Biochemist: The target is a bacterial FeoA domain protein, and the site mixes hydrophobic side chains on its strands with charged ones nearby. How does a nanobody cover the oily parts without leaving a buried charge unpartnered?

The target sequence is MSLTDVQGGKRVRFVAVDGGRVLQGRLAALGLVPGAEIQVVQNEGRGPVILSVGSSRMALGRGMADKILVI

The starting nanobody, numbered sequentially along the chain rather than by an antibody scheme, is QVQLQESGGGLVQAGGSLRLSCAASGSISSIYGTGWYRQAPGKEREFVAAIKINGRLFYADSVKGRFTISRDNAKNTVYLQMNSLKPEDTAVYYCAVSARGRGLPSYWGQGTQVTVSS

Structural biologist: It needs both a matching shape and well-placed polar groups. All structures and binding changes here are computed rather than measured, reflecting how a prediction rates each variant's interface. Each trial is compared with the parent, the best design so far. The starting nanobody has no reliably predicted position on the target.

Biochemist: What does G103D do in the binder's CDR3?

Structural biologist: It makes a poorer predicted binder. Aspartate adds negative charge and restricts a backbone that glycine leaves flexible, but neither version docks reliably, so the cause is open.

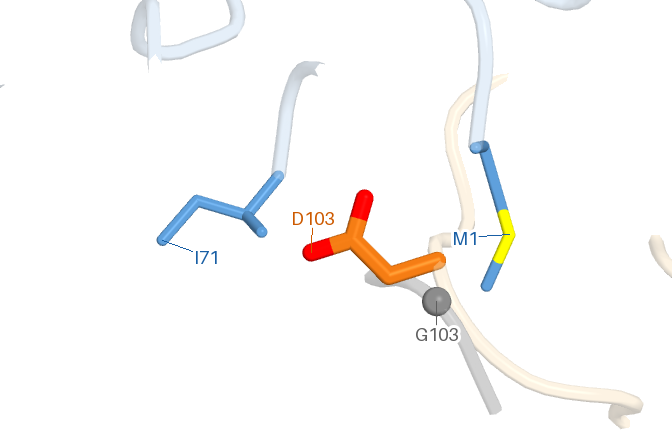
G103D near target M1 and I71, with the old binder overlaid on the new pose, the old residue gray, the new one orange and target residues blue. The close-ups each come from a single predicted structure, whose polar contacts are dashed; a bond that most other predictions lack is treated as absent in the text.

Biochemist: And L57M/F58I in CDR2, together with G103L?

Structural biologist: That variant is also a poorer predicted binder. It trades an aromatic ring for a branched chain and adds hydrophobic bulk to CDR3. Its placement stays uncertain, leaving no contacts to interpret.

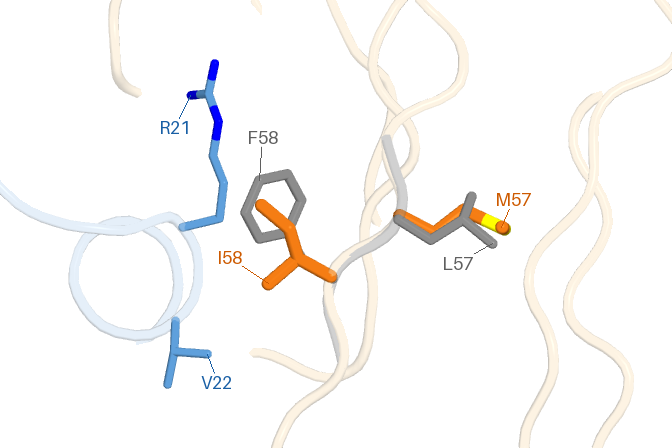
L57M/F58I near target R21 and V22, with the old binder overlaid on the new pose.

Biochemist: What about F58L/L104K?

Structural biologist: Again, a poorer predicted binder results. CDR2 loses its ring and CDR3 swaps a hydrophobic side chain for a positive one, with no dependable binding mode before or after.

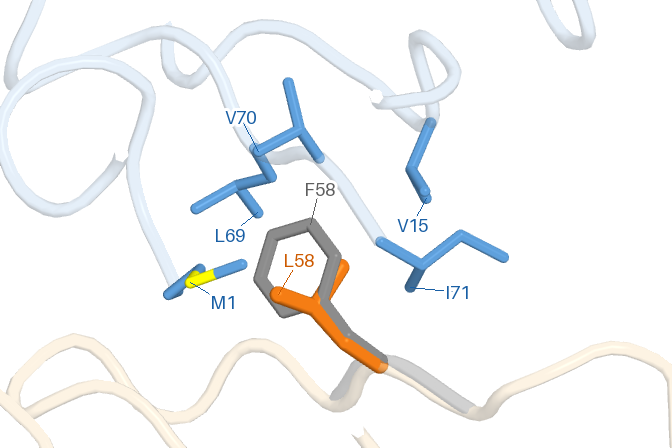
F58L near target M1, V15 and L69, with the old binder overlaid on the new pose.

Biochemist: How does R56E/F58W compare?

Structural biologist: It is a poorer predicted binder than the parent. Reversing a charge and enlarging a ring both alter CDR2 substantially, and the unresolved docking cannot tell us which matters.

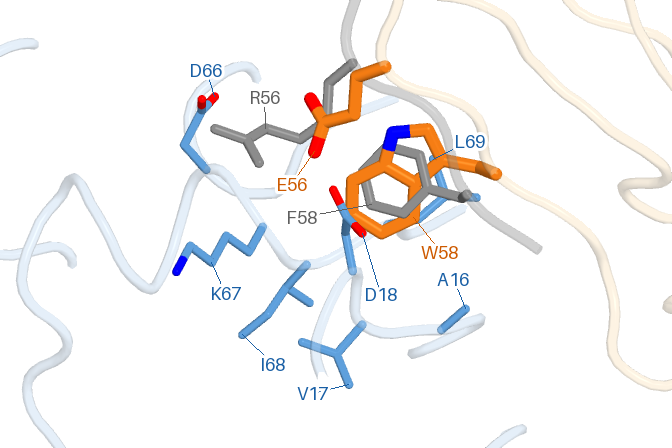
R56E/F58W with target D18, D66, K67 and L69.

Biochemist: Suppose CDR2 takes R56K/L57F.

Structural biologist: We get a poorer predicted binder. Lysine keeps the charge but lacks arginine's broad hydrogen-bonding group, while phenylalanine adds bulk next door. Without a trustworthy complex, either could be responsible.

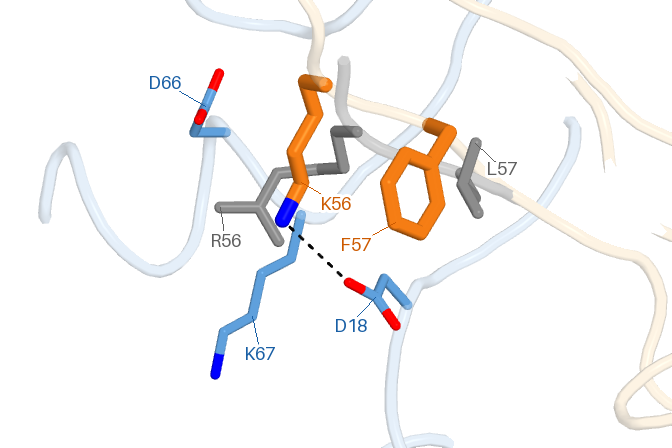
R56K/L57F with target D18, D66 and K67.

Biochemist: What comes of R56F/F58Y/G103R?

Structural biologist: The combination is a poorer predicted binder. It removes a positive charge from CDR2, adds one to CDR3 and gives the ring at 58 a hydroxyl. The nanobody still finds no definite site.

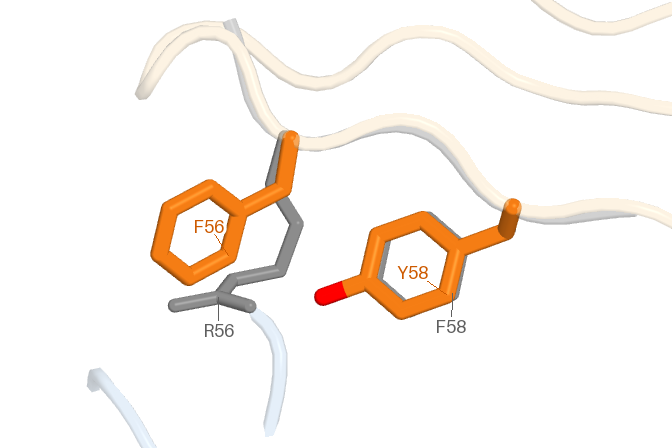
R56F/F58Y, with the old binder overlaid on the new pose and no target residue close enough to draw.

Biochemist: And F58L on its own?

Structural biologist: Even alone, it gives a poorer predicted binder. Leucine is hydrophobic too, so I infer that the ring's size or flat shape matters, although no reliable contacts show how.

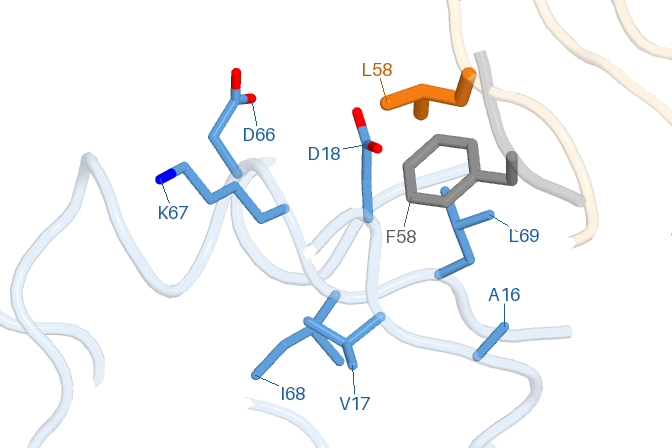
F58L with target V17, D18, K67, I68 and L69.

Biochemist: What about Y32W in CDR1, paired with P105L in CDR3?

Structural biologist: As a predicted binder, it is about level with the parent. A larger ring and release from proline's backbone constraint leave the docking undecided.

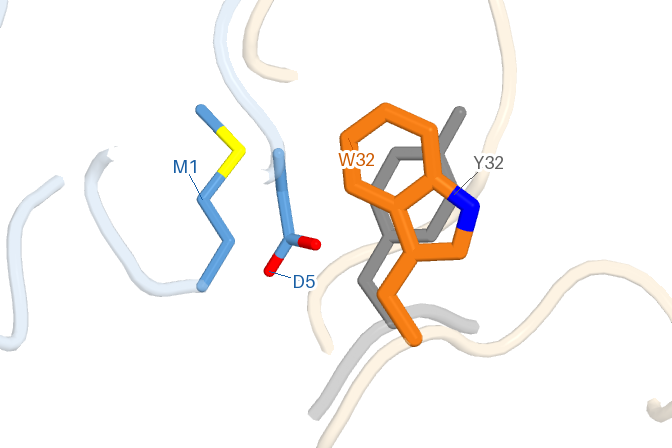
Y32W with target M1 and D5.

Biochemist: Where does L57Y/G103R/L104I land?

Structural biologist: It comes out a poorer predicted binder, still without a credible placement. Every variant replacing binder G103 has fallen behind, which might reflect a need for flexibility, but only G103D tests that position alone.

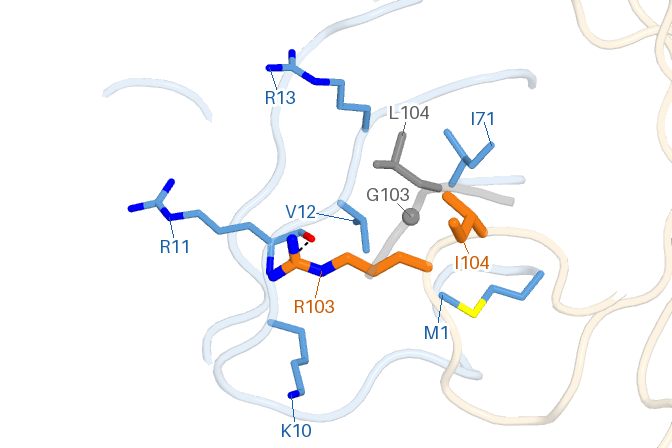
G103R/L104I with target M1, K10, R11 and I71.

Biochemist: How about F58Y/P105V?

Structural biologist: It is neither a better nor a poorer predicted binder to any clear degree. Tyrosine preserves the six-membered ring, which may explain the tolerance, though valine could mask a cost and the complex remains ill defined.

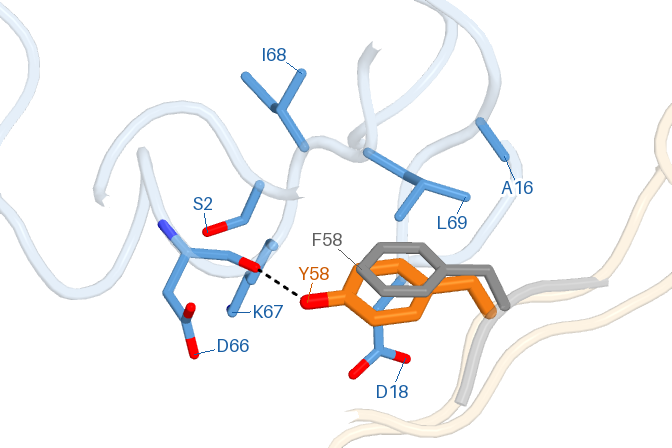
F58Y with target D18, K67, I68 and L69.

Biochemist: Does L104F change anything?

Structural biologist: It leaves a comparable predicted binder. More hydrophobic surface at this CDR3 position is not enough to settle the nanobody on the target.

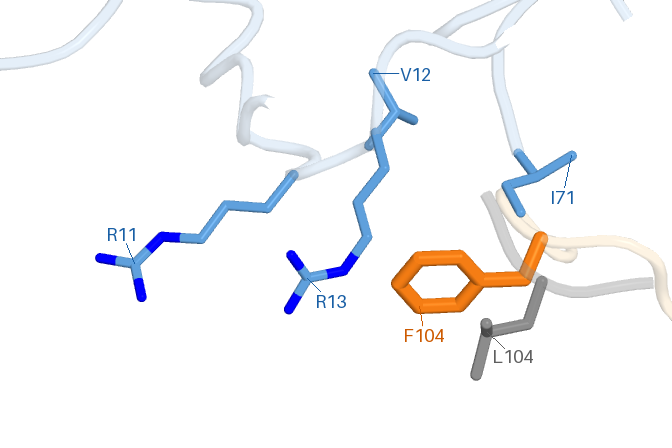
L104F with target R11, V12, R13 and I71.

Biochemist: And Y59E in CDR2?

Structural biologist: That yields a poorer predicted binder. An aromatic side chain becomes a charged one, but there are no firm contacts to explain the decline. The starting design remains the parent.

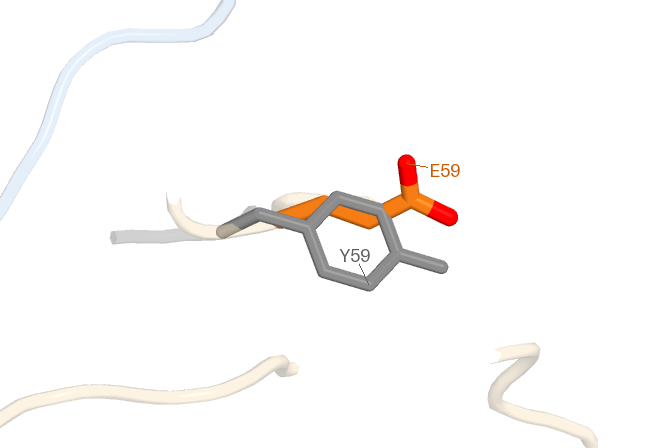
Y59E, with no target residue close enough to draw.

Biochemist: What happens with S98Q in CDR3?

Structural biologist: This is a better predicted binder, and it becomes the parent. Where the serine version has no reliable placement, Q98 rests against the target's M1, at the start of the chain, and I71, on a strand. Glutamine reaches farther than serine, and its methylene groups can lie against hydrophobic neighbours while its amide stays available for hydrogen bonding. That reach plausibly helps fix the nanobody in place.

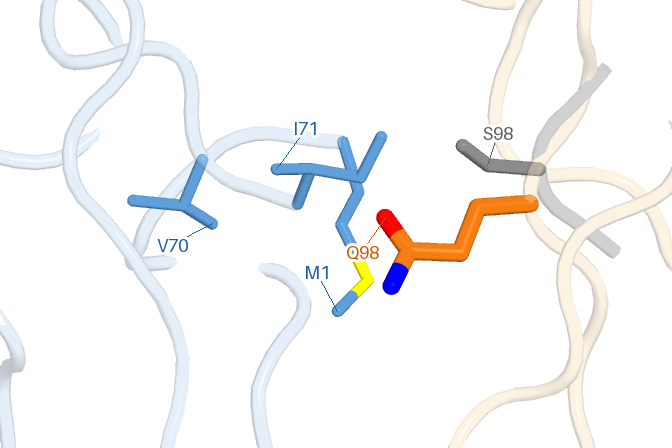
S98Q with target M1, V70 and I71.

Biochemist: On that parent, what does R100K do?

Structural biologist: It makes a roughly equivalent predicted binder, so it is not kept. Neither side chain at this CDR3 position touches the target consistently, and the charge is conserved, which fits the lack of effect.

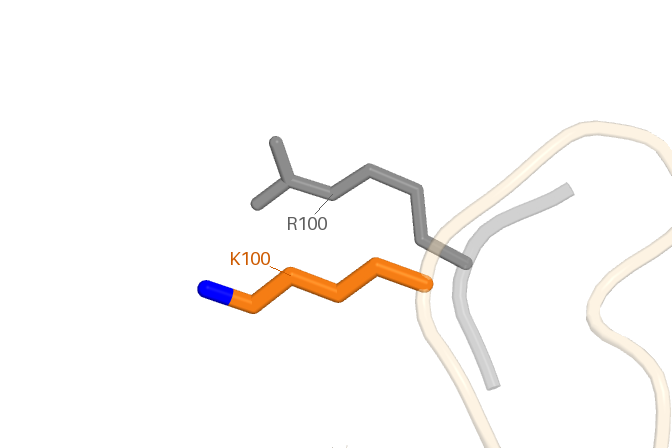
R100K, with no target residue close enough to draw.

Biochemist: And S30R/R100K/L104R together?

Structural biologist: They produce a better predicted binder, and all three carry forward. Binder positions 30, in CDR1, and 100 make no persistent contact before or after. R104 lies against target M1, as L104 does, since arginine's long stem can stand in for a hydrophobic side chain. The contacts therefore don't explain the gain. R100K alone changes little, which points toward the new arginines without separating them.

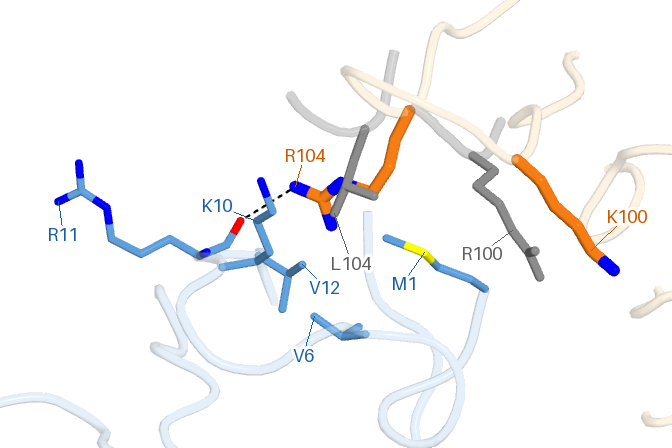
R100K/L104R with target M1, V6, K10 and R11.

Biochemist: What about G33T in CDR1 with I53D in CDR2?

Structural biologist: The pair makes a far better predicted binder and gives us a new parent. G33 has no stable contact, whereas T33 hydrogen-bonds to the backbone of target M1. Position 53 has no lasting contact as either isoleucine or aspartate, and binder K52 loses a hydrogen bond to target S2. Threonine's short, hydroxyl-bearing side chain suits an exposed backbone, so the new bond is a plausible cause. Still, D53 could act indirectly, and neither substitution is tested alone.

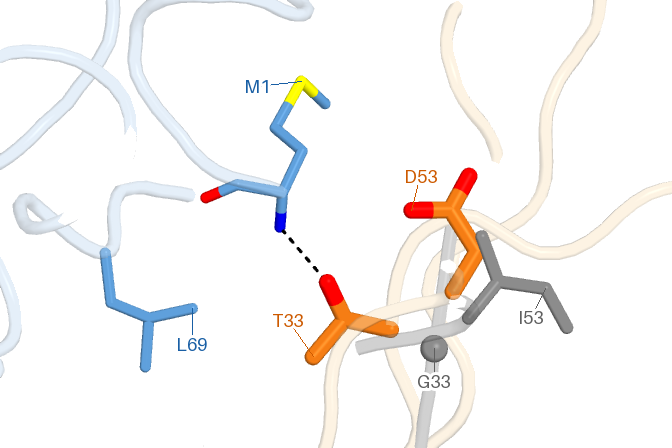
G33T/I53D with target M1 and L69.

Biochemist: What follows from T33I/F58R?

Structural biologist: A far poorer predicted binder, which no longer docks convincingly. In the parent, T33 bonds to the backbone of target M1, and F58 nestles against target V17, D18, K67, I68 and L69. Isoleucine has no hydroxyl, and arginine puts a flexible, charged chain where a ring covers a largely hydrophobic patch. Either could do the damage, although the earlier F58L result supports a role for the ring.

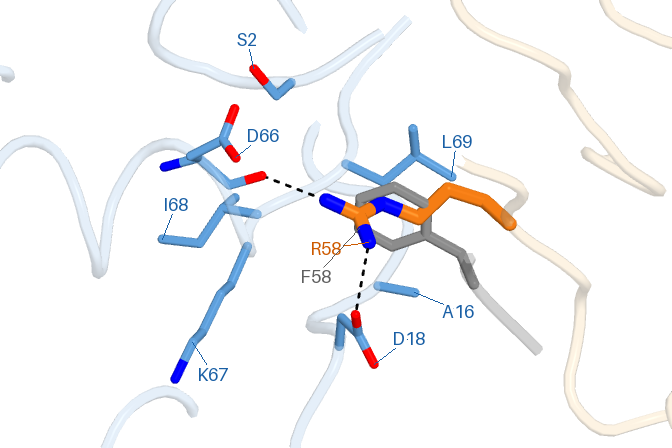
F58R with target D18, K67, I68 and L69.

Biochemist: Which design is best overall?

Structural biologist: The one carrying S30R/G33T/I53D/S98Q/R100K/L104R. It is a far better predicted binder than the start, with a confidently modelled interface.

Its sequence is QVQLQESGGGLVQAGGSLRLSCAASGSISRIYTTGWYRQAPGKEREFVAAIKDNGRLFYADSVKGRFTISRDNAKNTVYLQMNSLKPEDTAVYYCAVQAKGRGRPSYWGQGTQVTVSS

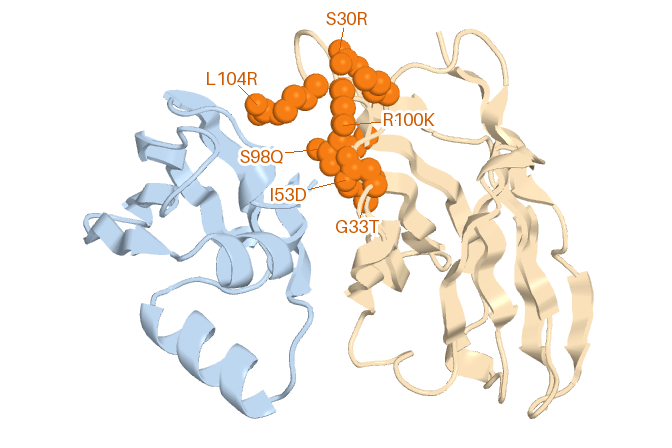
The whole final complex, with the target pale blue, the binder pale orange and side chains that differ from the start as orange spheres.

Biochemist: So what does this target want from a binder?

Structural biologist: The predictions favor surrounding target M1 with both packing and hydrogen bonds. In the final model, binder T33 and Q98 bond to its backbone, while Y32, Q98 and R104 lie against the residue. That suggests a small hydroxyl-bearing side chain at 33, a longer polar one at 98, a ring at 32 and a long stem at 104.

They also favor aromatic cover for the hydrophobic strands, from binder F58 over target V17, I68 and L69, and framework F47 over V15, A16 and L69. The target's acids call for positive partners: binder K52 forms salt bridges with D5 and D66, and R56 with D18 and D66. Binder N54 adds a hydrogen bond to target D66, while framework D61 and K64 bond to target Q24 and the backbone of G19.

On this evidence, avoid a non-aromatic residue at binder position 58, and avoid acids at 59 or 103. Be wary of giving up R56 or the hydroxyl at 33, although those warnings rest on modelled contacts and combined substitutions.